# A nanobody loop against FeoA

How can one loop grip a surface that mixes oily side chains, charged groups and exposed backbone? Burying hydrocarbon is favorable, but polar groups that lose their water need new partners. This is the problem posed by FeoA from Actinomycetospora, a protein of the ferrous iron transport system, at a site where helices meet β-strands.

Target sequence: MRVPEITDATVRPLDQWPVGTRGVLRAVRAAGPRRRRLAELGFVPGAAVEVVGRGAGGLVVGVNADARVAIDRAGAEELWVAGHD

Starting nanobody (VHH): EVQLVESGGGLVQAGDSLRLSCTASGRTGSGYATAWFRQAPGKEREFVSVILLSSGNTDYADSVRGRFSISADSAKNTVYLQMNSLKPEDTAVYYCAVLRVFGGYITIGEYSFTHWGQGTQVTVSS

Backbone model:
């Protein structure tokens, strides 16, 4: 059995990954209160994330295979993810 | 631990009004939206209304728009659903739920709410 090693060639904002992407949160590019609120929702570097759904104003993201969070486009742009399909 | 308690359900006649309450206790720090859903016997649970607590923005299912009104009293950690002009088709168990939201985006679909109440029965007789 051979599984290609997944290399982290690209870290991109979460809003740029397609539905179904699973990845690891590498950076939270938000400051102050926004960063704290994201952390309270589970968005800290190292968190496992999955893009569950997408709409015109944002996306639904699974965090650590536990909770789903609706996040607007601005928030999704602040969450930088090393993703793979 | 967050607990949600619905109240205000009952048996009424078509055309009557009821006001449901959803009171939160415990930690609700990350929850930014409260929604009402309903489930009639033998049917799937369906969206009724939502309020985004940070902005006061609201939305409604088409079947209740104009008849139902959602509001919040943040001092009491309570969200209300005012239901006017009730019809037999509104008969259902009504649930409140808290949705984890970041920002102003609300979508209803496949994602999970973090906490649900136990439900309150509304029965509208013809």
């Amino acid at each position: 059995m051979r599984v290609p090693e997944i290399t982290d060639a690209t870290v991109r904002p979460l809003d740029q990954w397609p539905v179904g992407t699973r990845g690891v949160l590498r950076a939270v590019r938000a400051a102050g209160p926004r960063r704290r609120r994201l952390a309270e929702l589970g968005f800290v570097p190292g968190a496992a994330v999955e893009v569950v759904g997408r709409g015109a104003g944002g996306l639904v993201v699974g965090v650590n295979a536990d909770a789903r969070v609706a996040i607007d486009r601005a928030g999704a742009e602040e969450l930088w993810v090393a993703g793979h399909d | 631990e967050v607990q949600l308690v619905e109240s205000g359900g009952g048996l009424v006649q078509a055309g009557d009004s009821l006001r449901l309450s959803c009171t939160a206790s415990g930690r609700t720090g990350s929850g930014y939206a409260t929604a009402w859903f309903r489930q009639a016997p033998g049917k799937e649970r369906e969206f009724v209304s939502v309020i985004l607590l940070s902005s006061g923005n609201t939305d409604y299912a088409d079947s209740v728009r104009g008849r139902f009104s959602i509001s919040a009293d943040s001092a009491k950690n309570t969200v209300y659903l005012q239901m006017n002009s009730l019809k037999p088709e509104d008969t259902a168990v009504y649930y409140c739920a808290v949705l984890r939201v970041f920002g102003g985006y609300i979508t209803i679909g496949e994602y999970s709410f973090t906490h649900w109440g136990q439900g309150t029965q509304v029965t509208v007789s013809s």

Residues are numbered sequentially along each chain, not by an antibody scheme. Nothing here is measured in a lab: both the structures and the effect of each mutation are computed predictions.

The starting nanobody binds in the model through CDR3. Its Arg100 and Phe102 make backbone hydrogen bonds with target Ala70, and Phe102 makes another with Asp72. The Phe102 ring sits among the target's helical residues, while binder Tyr105 and Tyr111 lie toward the strands. Each step tests one binder mutation against the reference, the best design up to that point.

## The middle of CDR3

What does adding a methyl group with G103A do? The variant is a far poorer predicted binder. Binder Gly103 only grazes target Asp72, yet with alanine the model finds no reliable placement for the nanobody. Glycine may allow a backbone turn, or a close approach, that a side chain prevents.

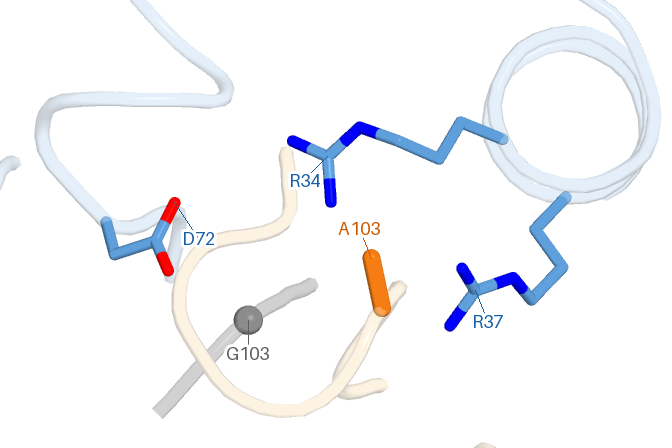
G103A is laid onto the earlier design's pose near target Arg34, Arg37 and Asp72, with the old side chain gray, the new one orange and target residues blue. Throughout, dashed lines are the polar contacts of just the one model drawn; the text counts only contacts that most of the models share.

How does the neighboring glycine respond to G104S? The modelled interaction gets stronger, and this variant becomes the reference. Binder Ser104 keeps the glycine's backbone hydrogen bond to target Asp72, and binder Tyr111 gains contact with target Val52. The serine adds no contact of its own, so the benefit may come from restricting the loop's flexibility.

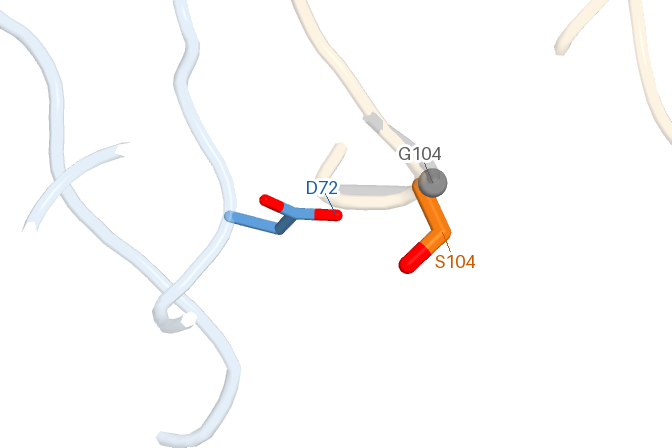
G104S is shown with target Asp72.

What follows from placing a proline in the loop with T107P? It is expected to help, and the mutation is carried forward. Binder Thr107 rests against target Val60, whereas proline reaches both Val60 and Ala70. Its nonpolar ring plausibly suits this small hydrophobic patch and stiffens the loop. The gain comes even though binder Tyr105 loses Ala70 and Ser112 loses Val60.

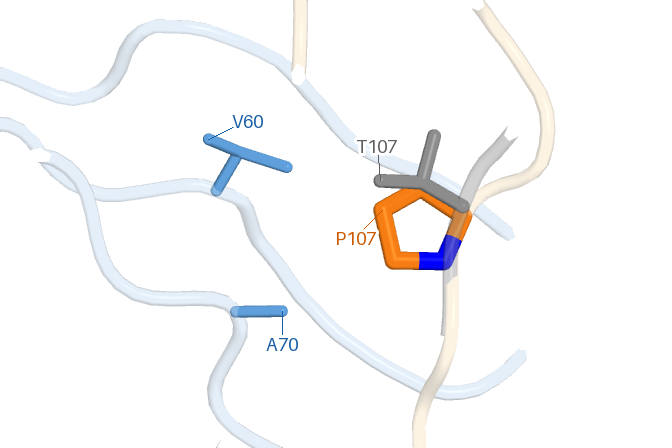
T107P is shown with target Val60 and Ala70.

## The two ends of CDR3

What happens when L99F puts an aromatic ring near the start of the loop? The modelled interaction gets weaker. Binder Leu99 lies against target Ala70, but phenylalanine holds no consistent contact with the target. Both are hydrophobic, so shape is the likelier explanation: a broad, rigid ring may not fit where leucine does.

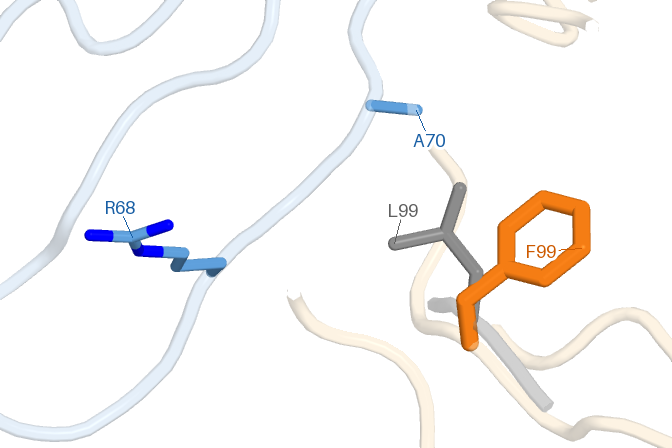
L99F is shown with target Arg68 and Ala70.

And if T114G removes a side chain at the other end? Predicted binding is about the same, so the reference keeps its threonine. Binder Thr114 leans on target Arg68, which glycine hardly reaches, while binder Leu99 picks up contact with that arginine. Either the threonine contributes little or the leucine makes up for it.

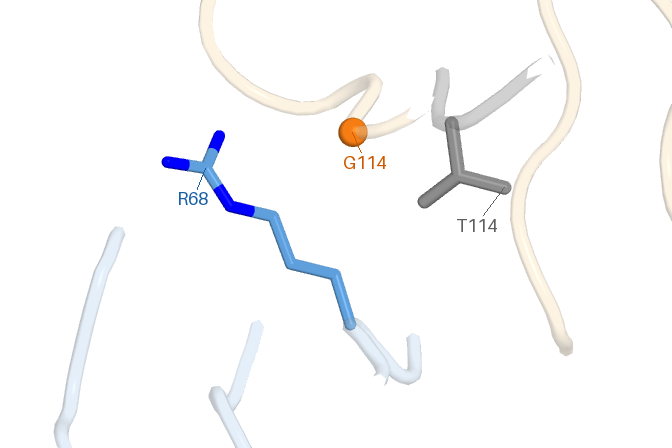
T114G is shown with target Arg68.

## Around the target's Ala70–Asp72 strand

How does a branched side chain fare in G103V? This is a much poorer predicted binder. Glycine's faint contact with target Asp72 gives way to a complex the model cannot place with confidence. Alanine and valine give the same result, suggesting that binder position 103 needs glycine's flexibility or tiny size.

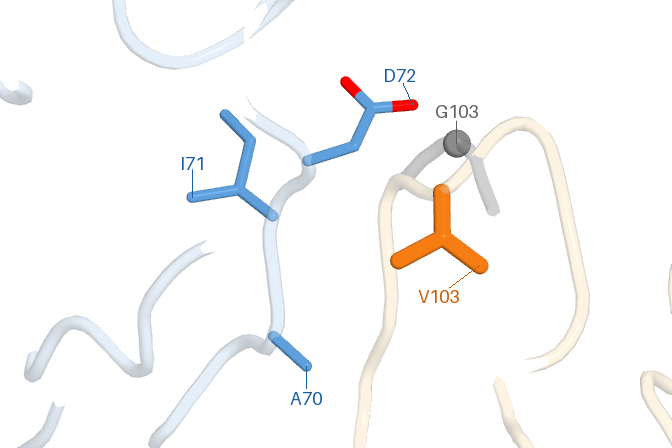
G103V is shown with target Ala70, Ile71 and Asp72.

What is a hydroxyl group worth, as tested by Y105F? The modelled interaction is essentially unchanged, and tyrosine stays. In the reference, binder Tyr105 hydrogen-bonds to the backbone of target Gly55 and lies across Gly55, Gly57, Gly58, Leu59, Ile71 and Asp72. Phenylalanine loses the bond but keeps that whole footprint, while binder Leu99 gains Arg68 and Ser112 regains Val60. The hydroxyl appears dispensable, perhaps because water can satisfy Gly55 about as well.

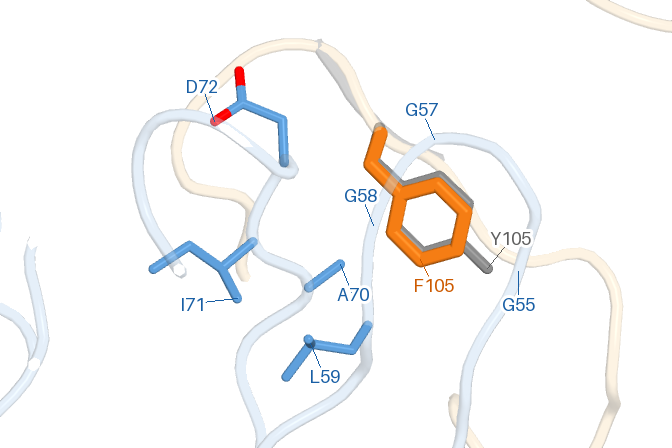
Y105F is shown with target Gly55, Gly57, Gly58, Leu59, Ala70, Ile71 and Asp72.

What about a ring with a polar tip, in L99Y? It is expected to hurt. Like phenylalanine, tyrosine at binder position 99 gives up leucine's contact with target Ala70 and finds no lasting replacement. The shared result points to the ring as the likely difficulty.

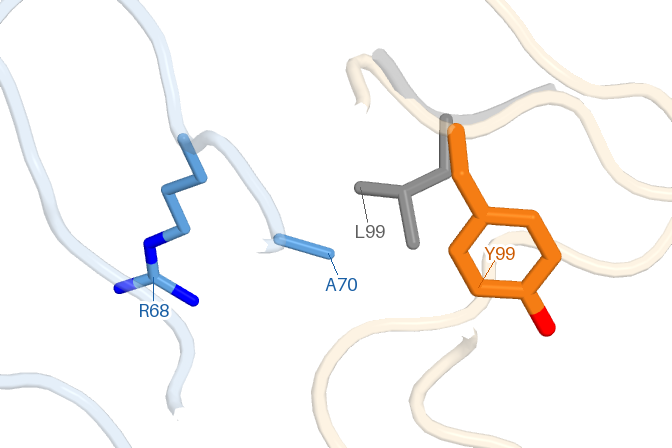
L99Y is shown with target Arg68 and Ala70.

What comes of trading a large hydrophobe for a small polar residue in F102S? The modelled interaction gets far weaker. Binder Phe102 nestles among target Arg34, Arg37, Leu38, Leu41, Ile71 and Gly75, a pocket where even the arginines can offer hydrocarbon stems. Serine touches only Ile71 and keeps the backbone bond to Ala70, but not the one to Asp72. New contacts elsewhere, binder Leu99 with Arg68 and a Tyr105 backbone bond to Asp72, evidently cannot offset the emptied pocket.

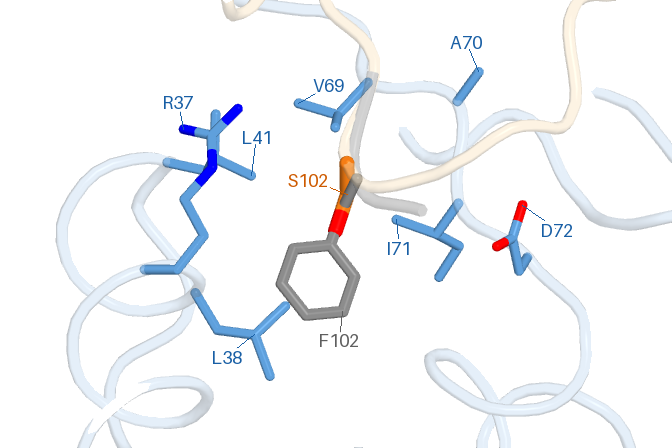
F102S is shown with target Arg37, Leu38, Leu41, Val69, Ala70, Ile71 and Asp72.

How does an aliphatic side chain compare, in F102I? It is a poorer predicted binder, though the drop is smaller than with serine. Binder Ile102 retains both backbone bonds, still meets target Leu38, Leu41 and Ile71, and adds Val69. It misses Arg34, Arg37 and Gly75, however, and binder Ser104 loses its bond to Asp72, while Leu99 gains Arg68. Hydrophobicity seems to do part of the job, with the ring's reach supplying the rest.

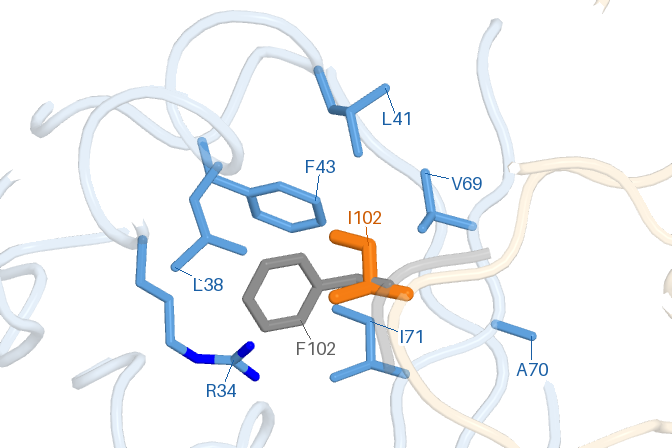
F102I is shown with target Arg34, Leu38, Leu41, Phe43, Val69, Ala70 and Ile71.

## The strand surface at Val60 and Arg68

What does enlarging an aromatic with Y111W achieve? Predicted binding holds about level, so the mutation is not kept. In the current reference, binder Tyr111 makes a backbone hydrogen bond to target Arg68. Tryptophan preserves it and also covers Val52, Gly53 and Val60. The contacts do not explain why this extra coverage brings no gain.

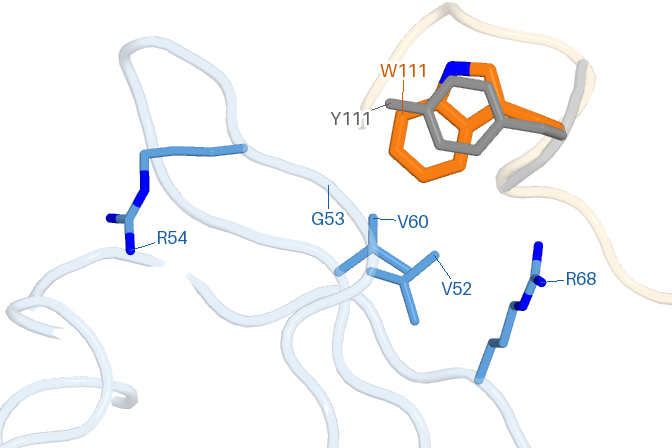
Y111W is shown with target Val52, Gly53, Arg54, Val60 and Arg68.

What is the effect of introducing a charge with P107D? The modelled interaction gets weaker. Binder Pro107 spans target Val60 and Ala70, while aspartate keeps only Val60. Neither of those side chains can pair with a carboxylate, and the loop probably also misses proline's rigidity.

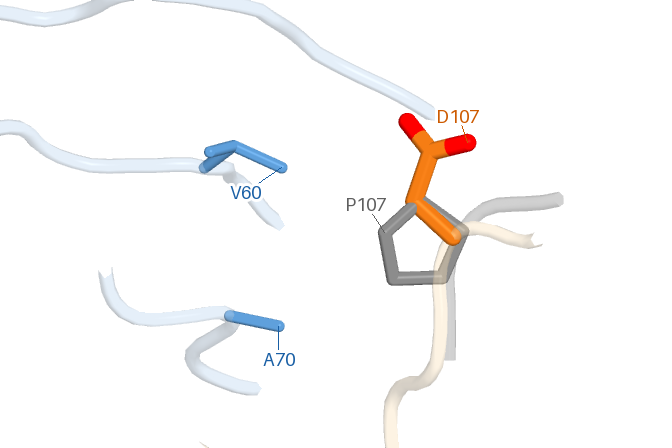
P107D is shown with target Val60 and Ala70.

How does the same position take to P107Y? This mutation is expected to hurt a great deal. Tyrosine leaves target Val60 and Ala70 and merely brushes Gly55. Binder Ile108 and Ser112 now touch Val60, but Tyr105 loses Leu59 and Ile71. The bulky ring seems to rearrange the loop at a neighbor's expense. Of the four residues seen at position 107, compact proline fares best.

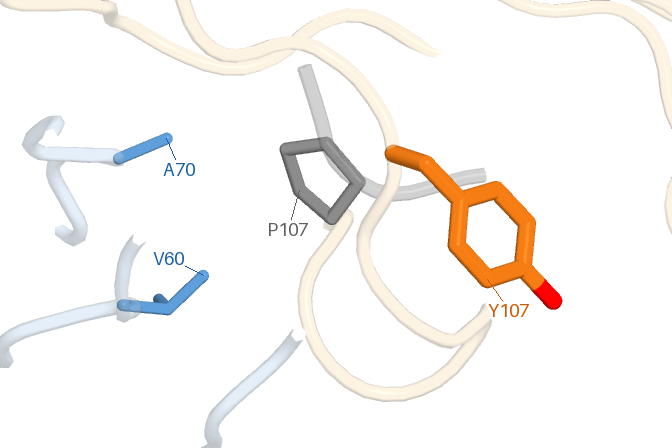
P107Y is shown with target Val60 and Ala70.

What does an acidic residue do at the loop's end, in T114D? The variant is a better predicted binder and becomes the reference. Binder Asp114 keeps threonine's contact with target Arg68 and adds a hydrogen bond to its backbone, while binder Leu99 also gains Arg68. Opposite charges may assist, but no salt bridge is modelled. Since glycine here makes little difference, the new hydrogen bond is a plausible source of the gain.

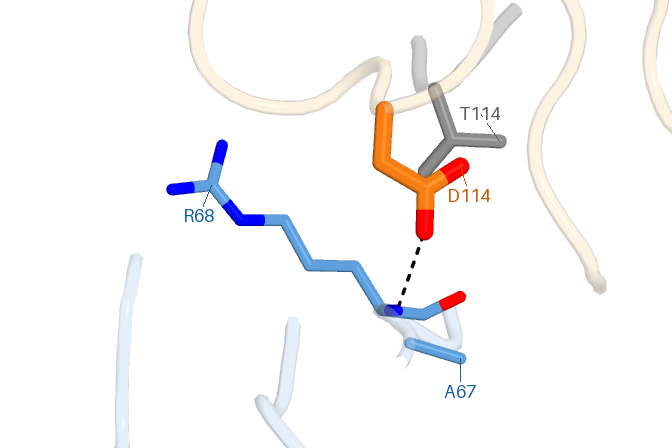
T114D is shown with target Ala67 and Arg68.

## The first residues of CDR3

What happens when F102R swaps the ring for a long, charged side chain? The modelled interaction gets much weaker. Binder Phe102 fills the pocket beside the helices and bonds to the backbone of target Ala70 and Asp72, but the arginine variant has no dependable bound arrangement. A positive charge is probably unwelcome among leucines and next to target Arg34 and Arg37.

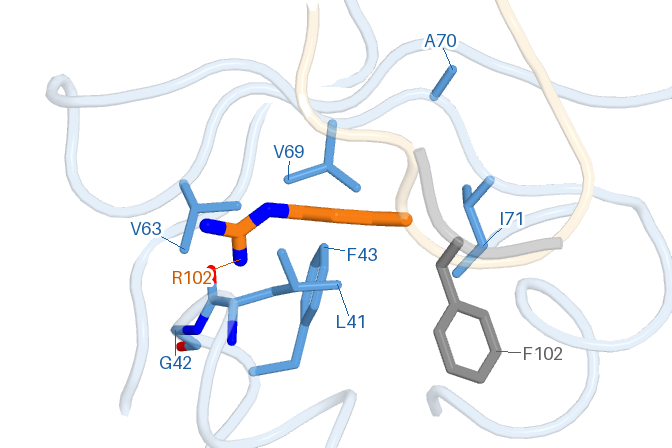
F102R is laid onto the earlier design's pose near target Leu41, Gly42, Phe43, Val63, Val69, Ala70 and Ile71.

How about the adjacent position, with V101K? It is a far poorer predicted binder. Binder Val101 makes only glancing contact with target Val69 and Ala70, yet lysine leaves the model unsure how the proteins meet. Valine favors an extended backbone and may hold its neighbors, Arg100 and Phe102, in register with the target strand. Lysine's length and charge could also be to blame.

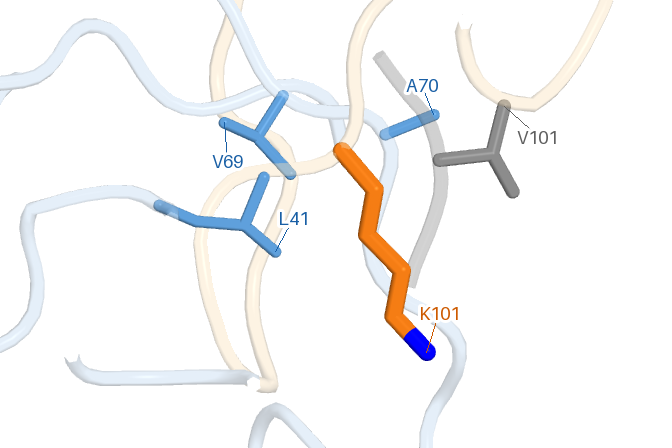
V101K is laid onto the earlier design's pose near target Leu41, Val69 and Ala70.

What does the largest side chain bring in L99W? It is expected to hurt badly. Binder Leu99 now sits against target Arg68 and Ala70, whereas tryptophan scarcely touches Ala70. Binder Tyr111 and Asp114 both lose their hydrogen bonds to Arg68, suggesting that the indole disrupts this end of the interface. Asp114 does form a salt bridge with Arg68, but that is not enough to compensate.

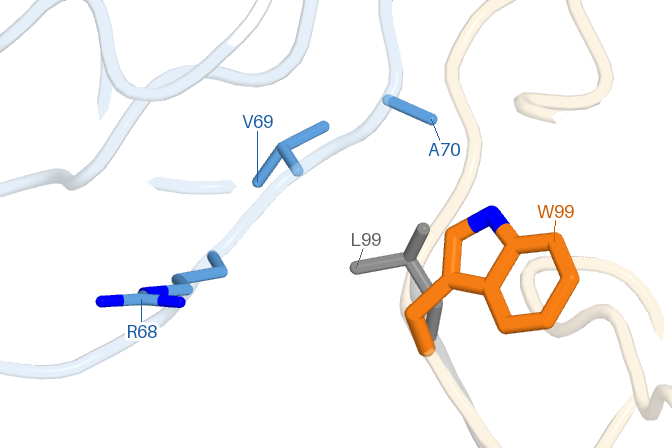
L99W is shown with target Arg68, Val69 and Ala70.

And what of shortening the side chain with L99V? The modelled interaction gets stronger, and the mutation is kept. Binder Val99 stays against target Arg68 and exchanges Ala70 for Val69. Alongside the three aromatic variants, this suggests a tight space that suits a small, β-branched hydrophobe.

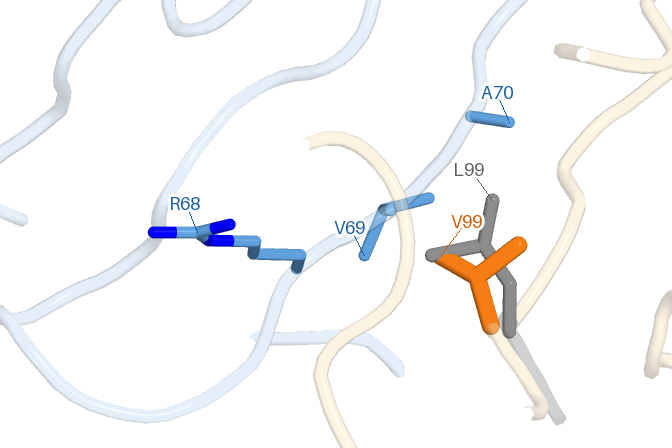
L99V is shown with target Arg68, Val69 and Ala70.

## The whole interface

The best design combines L99V, G104S, T107P and T114D. It is a far better predicted binder than the starting nanobody, and its interface is modelled with confidence.

Final nanobody: EVQLVESGGGLVQAGDSLRLSCTASGRTGSGYATAWFRQAPGKEREFVSVILLSSGNTDYADSVRGRFSISADSAKNTVYLQMNSLKPEDTAVYYCAVVRVFGSYIPIGEYSFDHWGQGTQVTVSS

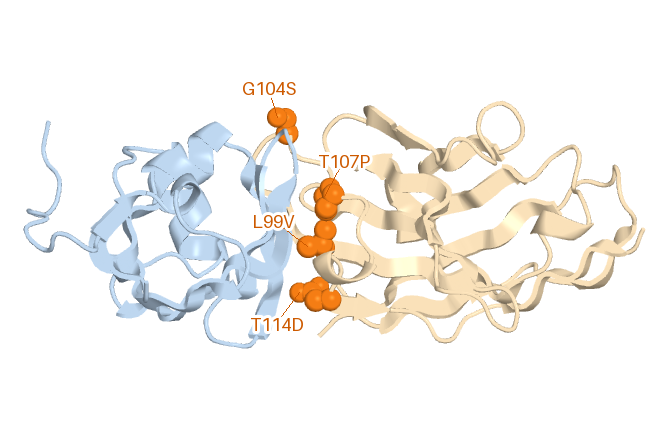
The final complex has the target in pale blue and the binder in pale orange, with side chains that differ from the start as orange spheres.

The predictions favor a loop that pairs its backbone with the target's Ala70–Asp72 strand, through binder Arg100, Phe102 and Ser104, and fills the pocket at target Leu38, Leu41 and Ile71 with phenylalanine. Around that anchor, they favor glycine at binder position 103, valine at 101, and proline at 107 over target Val60 and Ala70. Tyrosine and phenylalanine serve equally at 105, and tryptophan offers no advantage over tyrosine at 111. Near target Arg68, they favor a small hydrophobe at 99 and an aspartate at 114 that can bond to the target's backbone.

They argue against aromatics at binder positions 99 and 107, aspartate at 107, added side chains at 103, positive charge at 101 or 102, and smaller replacements for Phe102.